The target is an addiction module toxin of the RelE/StbE family from Helicobacter pylori.

Target sequence: MLLNGFDDSVLKEVILTLRKKEPLPPPFKDHALKGIWKPYRECHIKPDILLVYLVKDDELILVRLGSHSELF

Starting minibinder sequence: MPSEEEKRRRKAVEEIIEKYKKIMEEILGKKRSPRKLANHFRALEIILESMLEEGKSPEEVEAKAREHLATFKAQ

Computed backbone of the complex, before any changes:
């Protein structure tokens, strides 16, 4: 479902890749966050939509999902 | 028959998905962006459907749905 013009299949690809514990392709710019955000990671579903997540105890936890200004 | 048990499990997971989407909508009402709410609905569906395909029990799926709701509420 494309509710804001963002491709639903991209979100699905990212989530399923992370659940398989496989590396995300480079365009997603997956990287560790620092400071108070440790040990969370973030990646770009699209240039303006970020997913902040954590993999803990073999489980994917979605922490925040939205634009940069909405999350930070 | 395995087919009937699989159908029951799928139906149970679909009901869990709908239950938690409704809870998220009710808790947040009009205070959140419709886009953010829709993103969280789709993320929930993707995770729980993946768990169903992996053979997870409805109980395991609902535990994950509760976790998703808790992180959603913390925002």
């Amino acid at each position: 479902m494309l509710l804001n013009g963002f491709d639903d299949s991209v979100l699905k690809e990212v989530i399923l890749t992370l659940r398989k514990k496989e590396p995300l392709p480079p365009p997603f710019k997956d990287h560790a966050l620092k400071g108070i955000w440790k040990p969370y990671r973030e990646c770009h579903i699209k240039p303006d939509i970020l997913l902040v997540y954590l993999v803990k105890d073999d489980e994917l936890i979605l922490v925040r999902l939205g634009s940069h200004s909405e999350l930070f | 028959m395995p087919s009937e048990e699989e159908k029951r499990r799928r139906k149970a997971v679909e009901e869990i998905i709908e239950k938690y989407k409704k809870i998220m909508e009710e808790i947040l009402g009009k205070k959140r962006s419709p886009r953010k709410l829709a993103n969280h609905f789709r993320a929930l569906e993707i995770i729980l459907e993946s768990m169903l395909e992996e053979g997870k029990s409805p109980e395991e799926v609902e535990a994950k749905a509760r976790e998703h709701l808790a992180t959603f509420k913390a925002q």

Every structure and binding effect described here comes from computer prediction, not from measurement.

What happens when the starting binder, our first template, has Asn39 mutated to His and Ile46 to Leu?

Prediction: This variant is predicted to bind far more weakly. In the template's second helix, Asn39 rests on the target's Leu65, and Ile46 sits against the target's Leu11, Lys12, Ile15 and Leu16. The variant cannot be placed reliably on the target. A bulky ring or a differently branched side chain could spoil the fit, but neither mutation can be singled out.

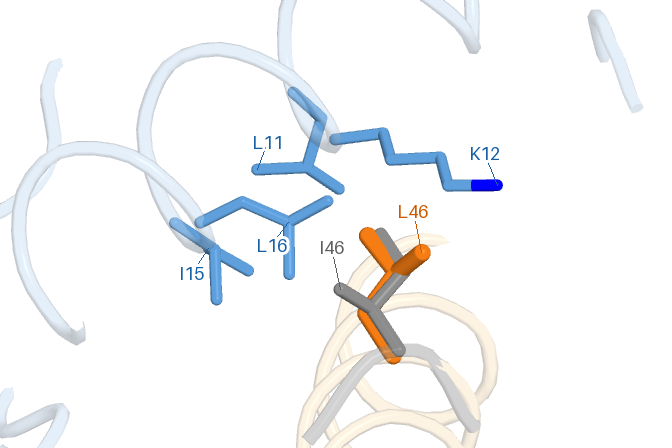
Ile46 to Leu, laid onto the template's pose, with the old side chain in gray, the new one in orange and the target's Leu11, Lys12, Ile15 and Leu16 in blue. Dashes in these pictures mark polar contacts in a single prediction; only those that persist from model to model count as bonds in the text.

What does mutating the binder's Glu54 to Gln do?

Prediction: It is predicted to diminish binding greatly. Glu54, on the second helix, forms a salt bridge with the target's Arg19, whereas the variant finds no convincing binding position. Gln has nearly the same shape but no charge, which suggests that the charge pairing matters.

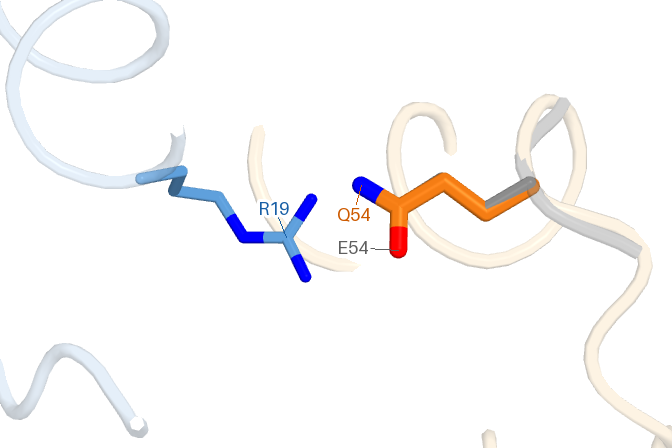
Glu54 to Gln, laid onto the template's pose, beside the target's Arg19.

How does the binder respond to His68 to Glu, in its third helix?

Prediction: The variant is predicted to bind more tightly and becomes the template. His68 has no consistent partner, while Glu68 hydrogen bonds to the backbone of the target's Leu62. Engaging this strand may outweigh the repulsion from the target's nearby Glu59. The binder's Ala43 also gains contact with the target's Leu11, and its Arg42 trades packing on the target's Asp8 for Leu2.

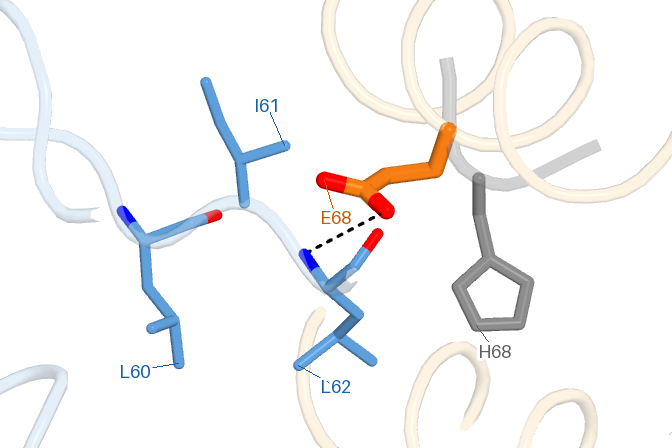
His68 to Glu, with the target's Leu60, Ile61 and Leu62.

What if Glu45, in the binder's second helix, becomes Arg?

Prediction: Predicted binding is about unchanged, so the template stays. Neither side chain holds a contact with the target. Elsewhere, the binder's Arg35 gains a salt bridge to the target's Glu70, while its Arg42 and Ala43 lose their packing on the target's Leu11. Such gains and losses may cancel.

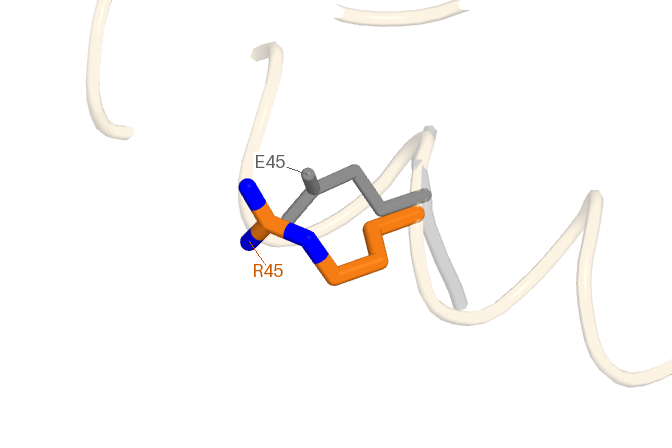
Glu45 to Arg, with no target residue close enough to be drawn.

What comes of pairing Ala43 to Met with Glu67 to Asp?

Prediction: The pair is predicted to boost binding, and both mutations enter the template. On the second helix, Ala43 touches the target's Leu11 and Ile15, whereas the long, flexible Met43 lies along the target strand from Leu62 to Leu65. The binder shifts, its Asn39 hydrogen bonding to the backbone of the target's Leu65 and its Arg35 pairing with the target's Glu70. On the third helix, Asp67 remains near the like-charged target residue Glu59. The methionine's packing is a plausible cause, though the mutations are not tested separately.

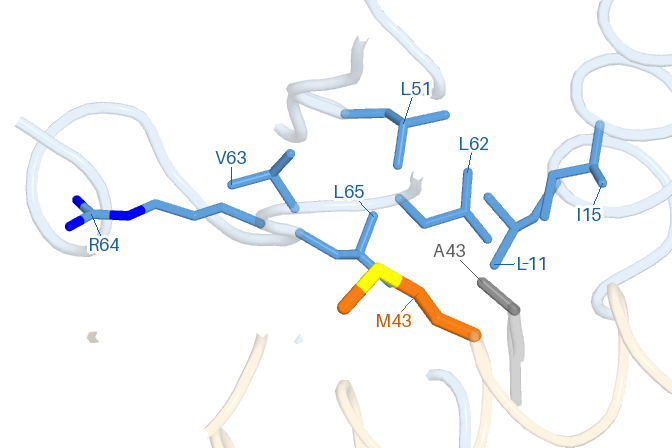
Ala43 to Met, with the target's Leu11, Ile15, Leu51 and Leu62 to Leu65.

How does Glu45 to Arg fare on this template?

Prediction: Here it is predicted to diminish binding, and it is set aside. Position 45 again has no lasting target contact. The binder's Ile47 loses the target's Leu60, while its Lys36 gains the target's Glu70, and these changes do not clearly explain the result.

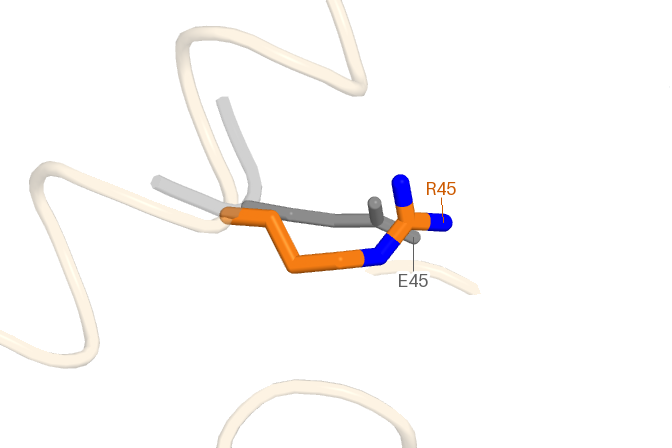
Glu45 to Arg on the updated template, with no target residue near enough to show.

What is the effect of Arg42 to Leu, in the binder's second helix?

Prediction: The binder is predicted to bind more weakly, so Arg42 stays. Arginine forms a salt bridge with the target's Asp8, packs against the target's Leu3 and hydrogen bonds to its backbone. Leucine can make neither polar interaction, and its contact with the target's Leu11 apparently falls short of replacing them.

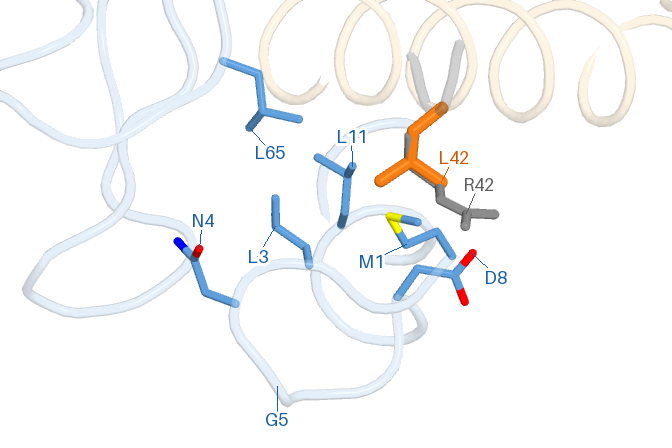
Arg42 to Leu, with target residues including Leu3, Asp8, Leu11 and Leu65.

What follows from Ser50 to Asn together with Lys56 to Tyr?

Prediction: This variant is predicted to bind much more weakly and is dropped. In the template, Ser50 on the second helix hydrogen bonds to the target's Arg19, which the binder's loop residue Lys56 only grazes. The variant docks differently, with Asn50 bonding to the backbone of the target's Ile36 and Lys38, and Tyr56 brushing that same Ile36. The larger side chains may suit the original site poorly, but their effects cannot be separated.

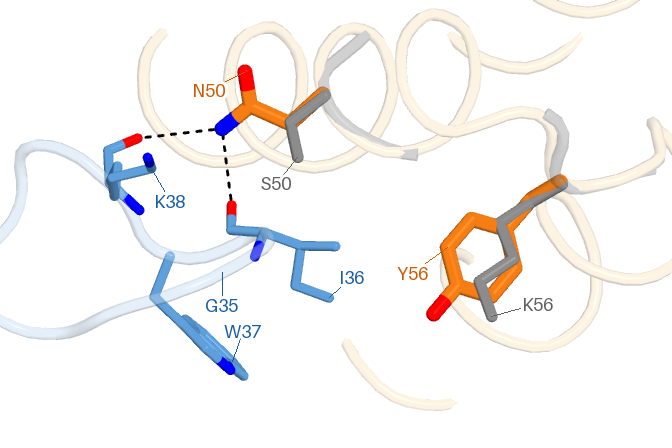
Ser50 to Asn and Lys56 to Tyr, with the old binder laid onto the new pose beside the target's Gly35, Ile36, Trp37 and Lys38.

And if the binder's Arg42 becomes Ile?

Prediction: A large loss of binding is predicted, and the template is retained. No dependable complex emerges. Like leucine, isoleucine cannot reproduce arginine's polar bonds to the target's Asp8 and Leu3. It also branches close to the backbone, which may fit this helical position less well.

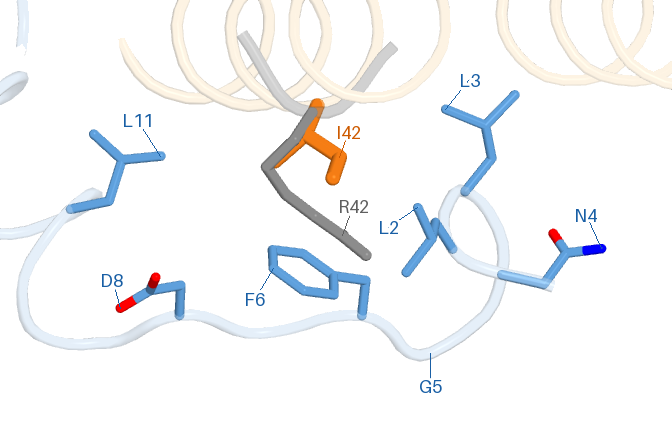
Arg42 to Ile, with the target's Leu2 to Phe6, Asp8 and Leu11.

What happens when Arg42 to Leu is combined with Ile46 to Val?

Prediction: The variant is predicted to bind about as tightly as the template and is not adopted. Leu42 gives up the salt bridge but now packs against the target's Asp8, Leu11 and Leu65. Val46 keeps isoleucine's contacts with the target's Leu11, Lys12 and Ile15. Since Leu42 alone is unfavorable, valine appears to compensate, perhaps by leaving its neighbor room to settle.

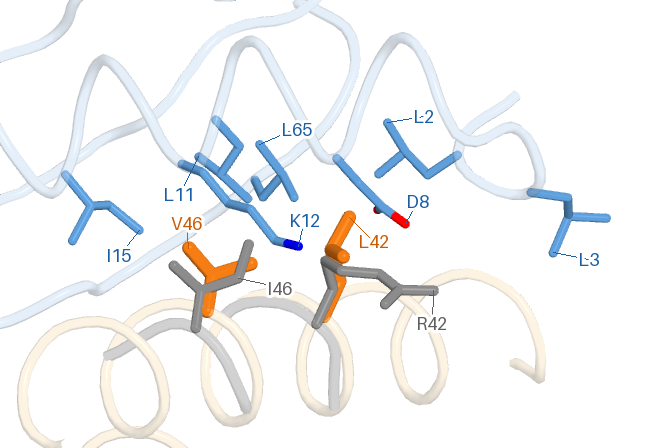
Arg42 to Leu and Ile46 to Val, with target residues including Asp8, Leu11, Lys12, Ile15 and Leu65.

How about Arg42 to Lys with Ile46 to Leu?

Prediction: Together they leave predicted binding much as it is, and neither is kept. Lys42 loses the target's Leu3 but preserves the salt bridge to its Asp8 and packs on its Leu11. Leu46 meets the same three target residues as isoleucine, so charge and hydrophobic packing both survive. This casts suspicion on His39 in the first variant, although the template has changed since then.

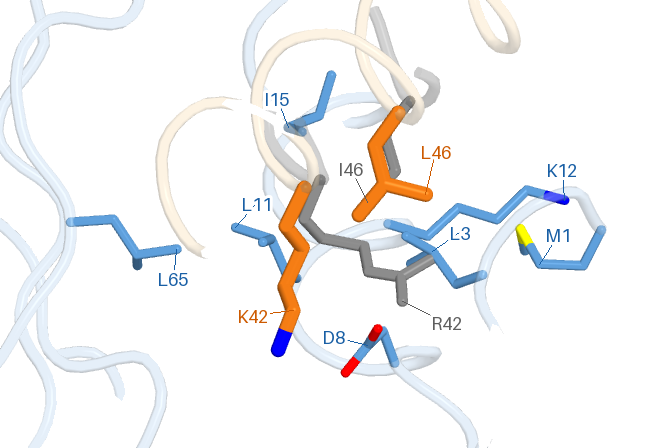
Arg42 to Lys and Ile46 to Leu, with target residues including Leu3, Asp8, Leu11, Lys12 and Ile15.

What do Ile46 to Val and Ser50 to Val do together?

Prediction: They are predicted to boost binding, giving a new template. Val46 keeps its position's contacts and adds the target's Leu3. Val50 exchanges serine's hydrogen bond to the target's Arg19 for packing on its Lys12, Ile15 and Leu16. The binder's Ile47 also reaches the target's Ile15, and its Met51 the target's Arg19, although its Glu68 loses the backbone hydrogen bond. Fuller nonpolar coverage of the target helix probably helps, but the credit belongs to the pair.

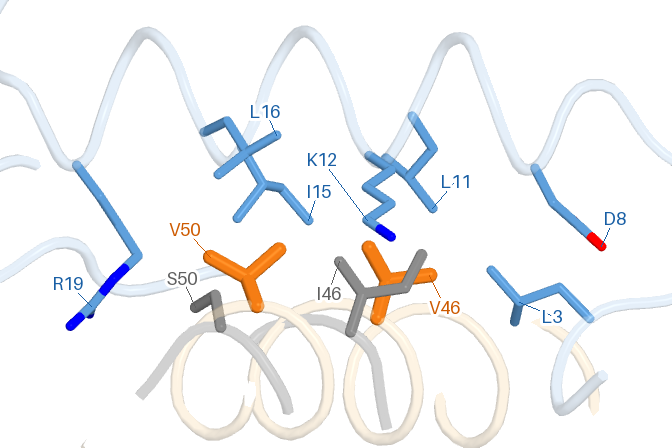
Ile46 to Val and Ser50 to Val, with target residues including Leu3, Leu11, Lys12, Ile15, Leu16 and Arg19.

What results from mutating the binder's Met43 to Val?

Prediction: The variant is predicted to bind more weakly, so methionine remains. Met43 spans the target's Leu62, Val63, Arg64 and Leu65, while Val43 touches only the two leucines. A short, branched side chain seems unable to cover this strand as well.

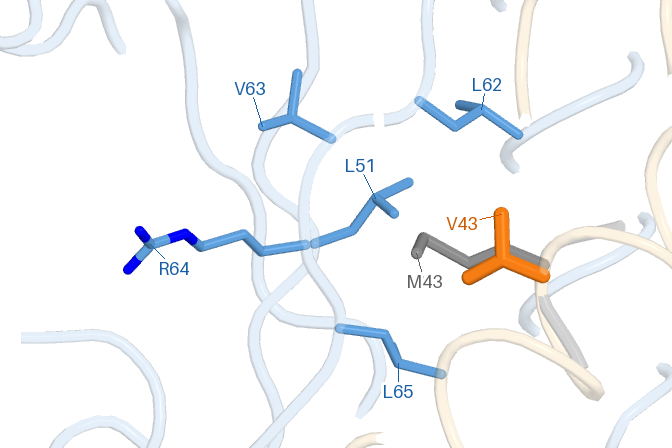
Met43 to Val, with the target's Leu51 and Leu62 to Leu65.

What does Glu15 to Lys, in the binder's first helix, change?

Prediction: It makes little difference to predicted binding and is not carried forward. Neither residue engages the target, which probably explains why reversing the charge is tolerated.

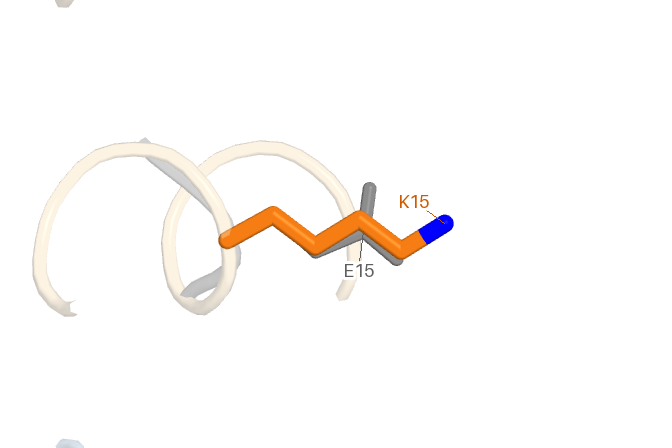
Glu15 to Lys, with no target residue within drawing range.

How does the binder fare with Met43 to Ile and Thr71 to Val?

Prediction: This combination is predicted to diminish binding, leaving the template in place. Ile43 retains the target's Leu62, Arg64 and Leu65 but misses its Val63. On the third helix, position 71 moves from the target's Ile61 to its Val63. As with Val43, the binder's Ile47 loses the target's Ile15. The parallel hints that branching at position 43 is unfavorable, though Val71 may contribute.

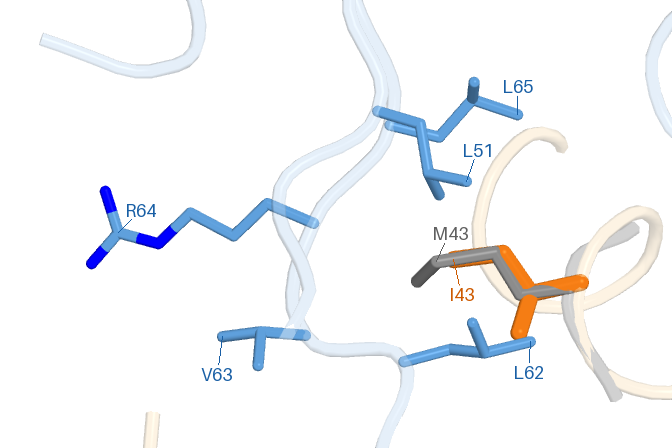
Met43 to Ile, with the target's Leu51 and Leu62 to Leu65.

What if the binder's Glu68 is mutated to Leu?

Prediction: The resulting binder is predicted to bind more tightly and takes over as the template. Glu68 by now only skims the target's Leu60, Ile61 and Leu62, whereas Leu68 packs against that Leu62. With the hydrogen bond already gone, a nonpolar side chain likely suits this hydrophobic stretch better than a charge, even though the binder's Gln75 loses a hydrogen bond to the target's Arg64.

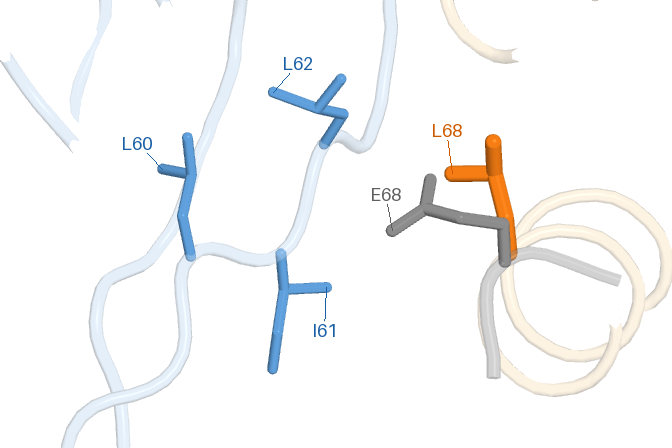
Glu68 to Leu, with the target's Leu60, Ile61 and Leu62.

What is the outcome of Leu44 to Phe plus Glu45 to Arg?

Prediction: Weaker binding is predicted, and both mutations are discarded. Position 44, on the second helix, makes no steady target contact with either side chain, and position 45 goes from grazing the target's Met1 to grazing its Leu3. The binder's Leu68 loses its packing on the target's Leu62, so the effect may be indirect, and it cannot be assigned to either mutation.

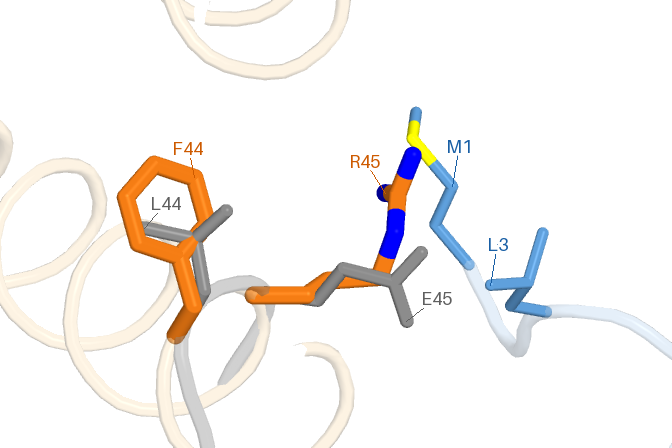
Leu44 to Phe and Glu45 to Arg, with the target's Met1 and Leu3.

What does Ile47 to Gly do in the binder's second helix?

Prediction: It is predicted to diminish binding, so Ile47 stays. Isoleucine bridges Ile15 on the target's helix and Leu62 on its strand. Glycine scarcely reaches that Ile15, and the binder's Val50 loses the target's Lys12. Removing the side chain probably leaves a gap, and glycine also tends to destabilize helices.

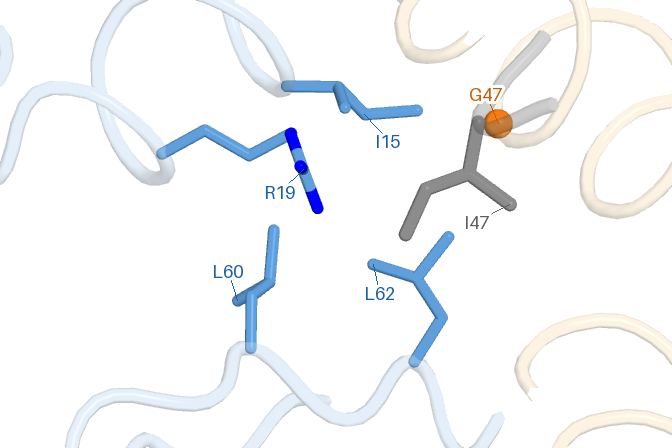
Ile47 to Gly, with the target's Ile15, Arg19, Leu60 and Leu62.

The best design overall carries Ala43 to Met, Ile46 to Val, Ser50 to Val, Glu67 to Asp and His68 to Leu, the last reached by way of Glu. It is predicted to bind far more tightly than the starting binder, with a confidently modelled interface.

Final sequence: MPSEEEKRRRKAVEEIIEKYKKIMEEILGKKRSPRKLANHFRMLEVILEVMLEEGKSPEEVEAKARDLLATFKAQ

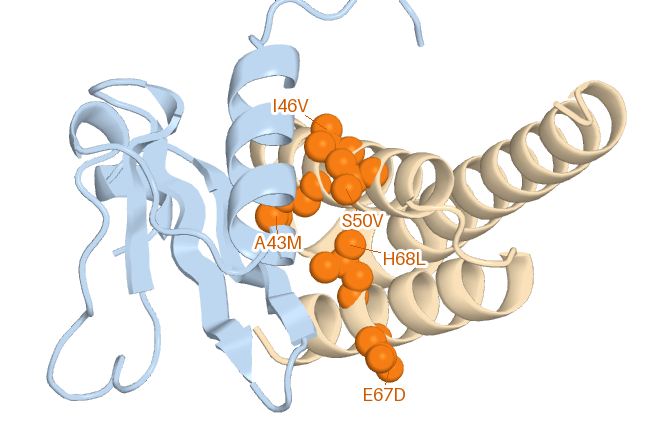
The whole final complex, with the target in pale blue, the binder in pale orange and the side chains that differ from the start as orange spheres.

For this target, the predictions favor a hydrophobic center with complementary charges around it. On the binder, that means a long, flexible Met43 along the target's Leu62 to Leu65 strand, compact valines at 46 and 50 against the target helix from Leu11 to Leu16, Ile47 bridging the two, and Leu68 on the target's Leu62. At the edges, the binder's Glu54 pairs with the target's Arg19, and its Arg42 with the target's Asp8, although Lys or Leu at 42 is tolerated alongside certain changes at 46. The binder's Arg35 and Glu53 add salt bridges to the target's Glu70 and Lys12, and its Asn39, Lys64 and Gln75 hydrogen bond to the target's backbone, but none of these five is tested alone.

The predictions argue against neutralizing the binder's Glu54, replacing Arg42 with a hydrophobic residue on its own, putting a short, branched side chain at 43 or stripping the side chain from 47. Reversing the charge at binder positions 15 or 45, which make little or no contact with the target, brings no predicted gain.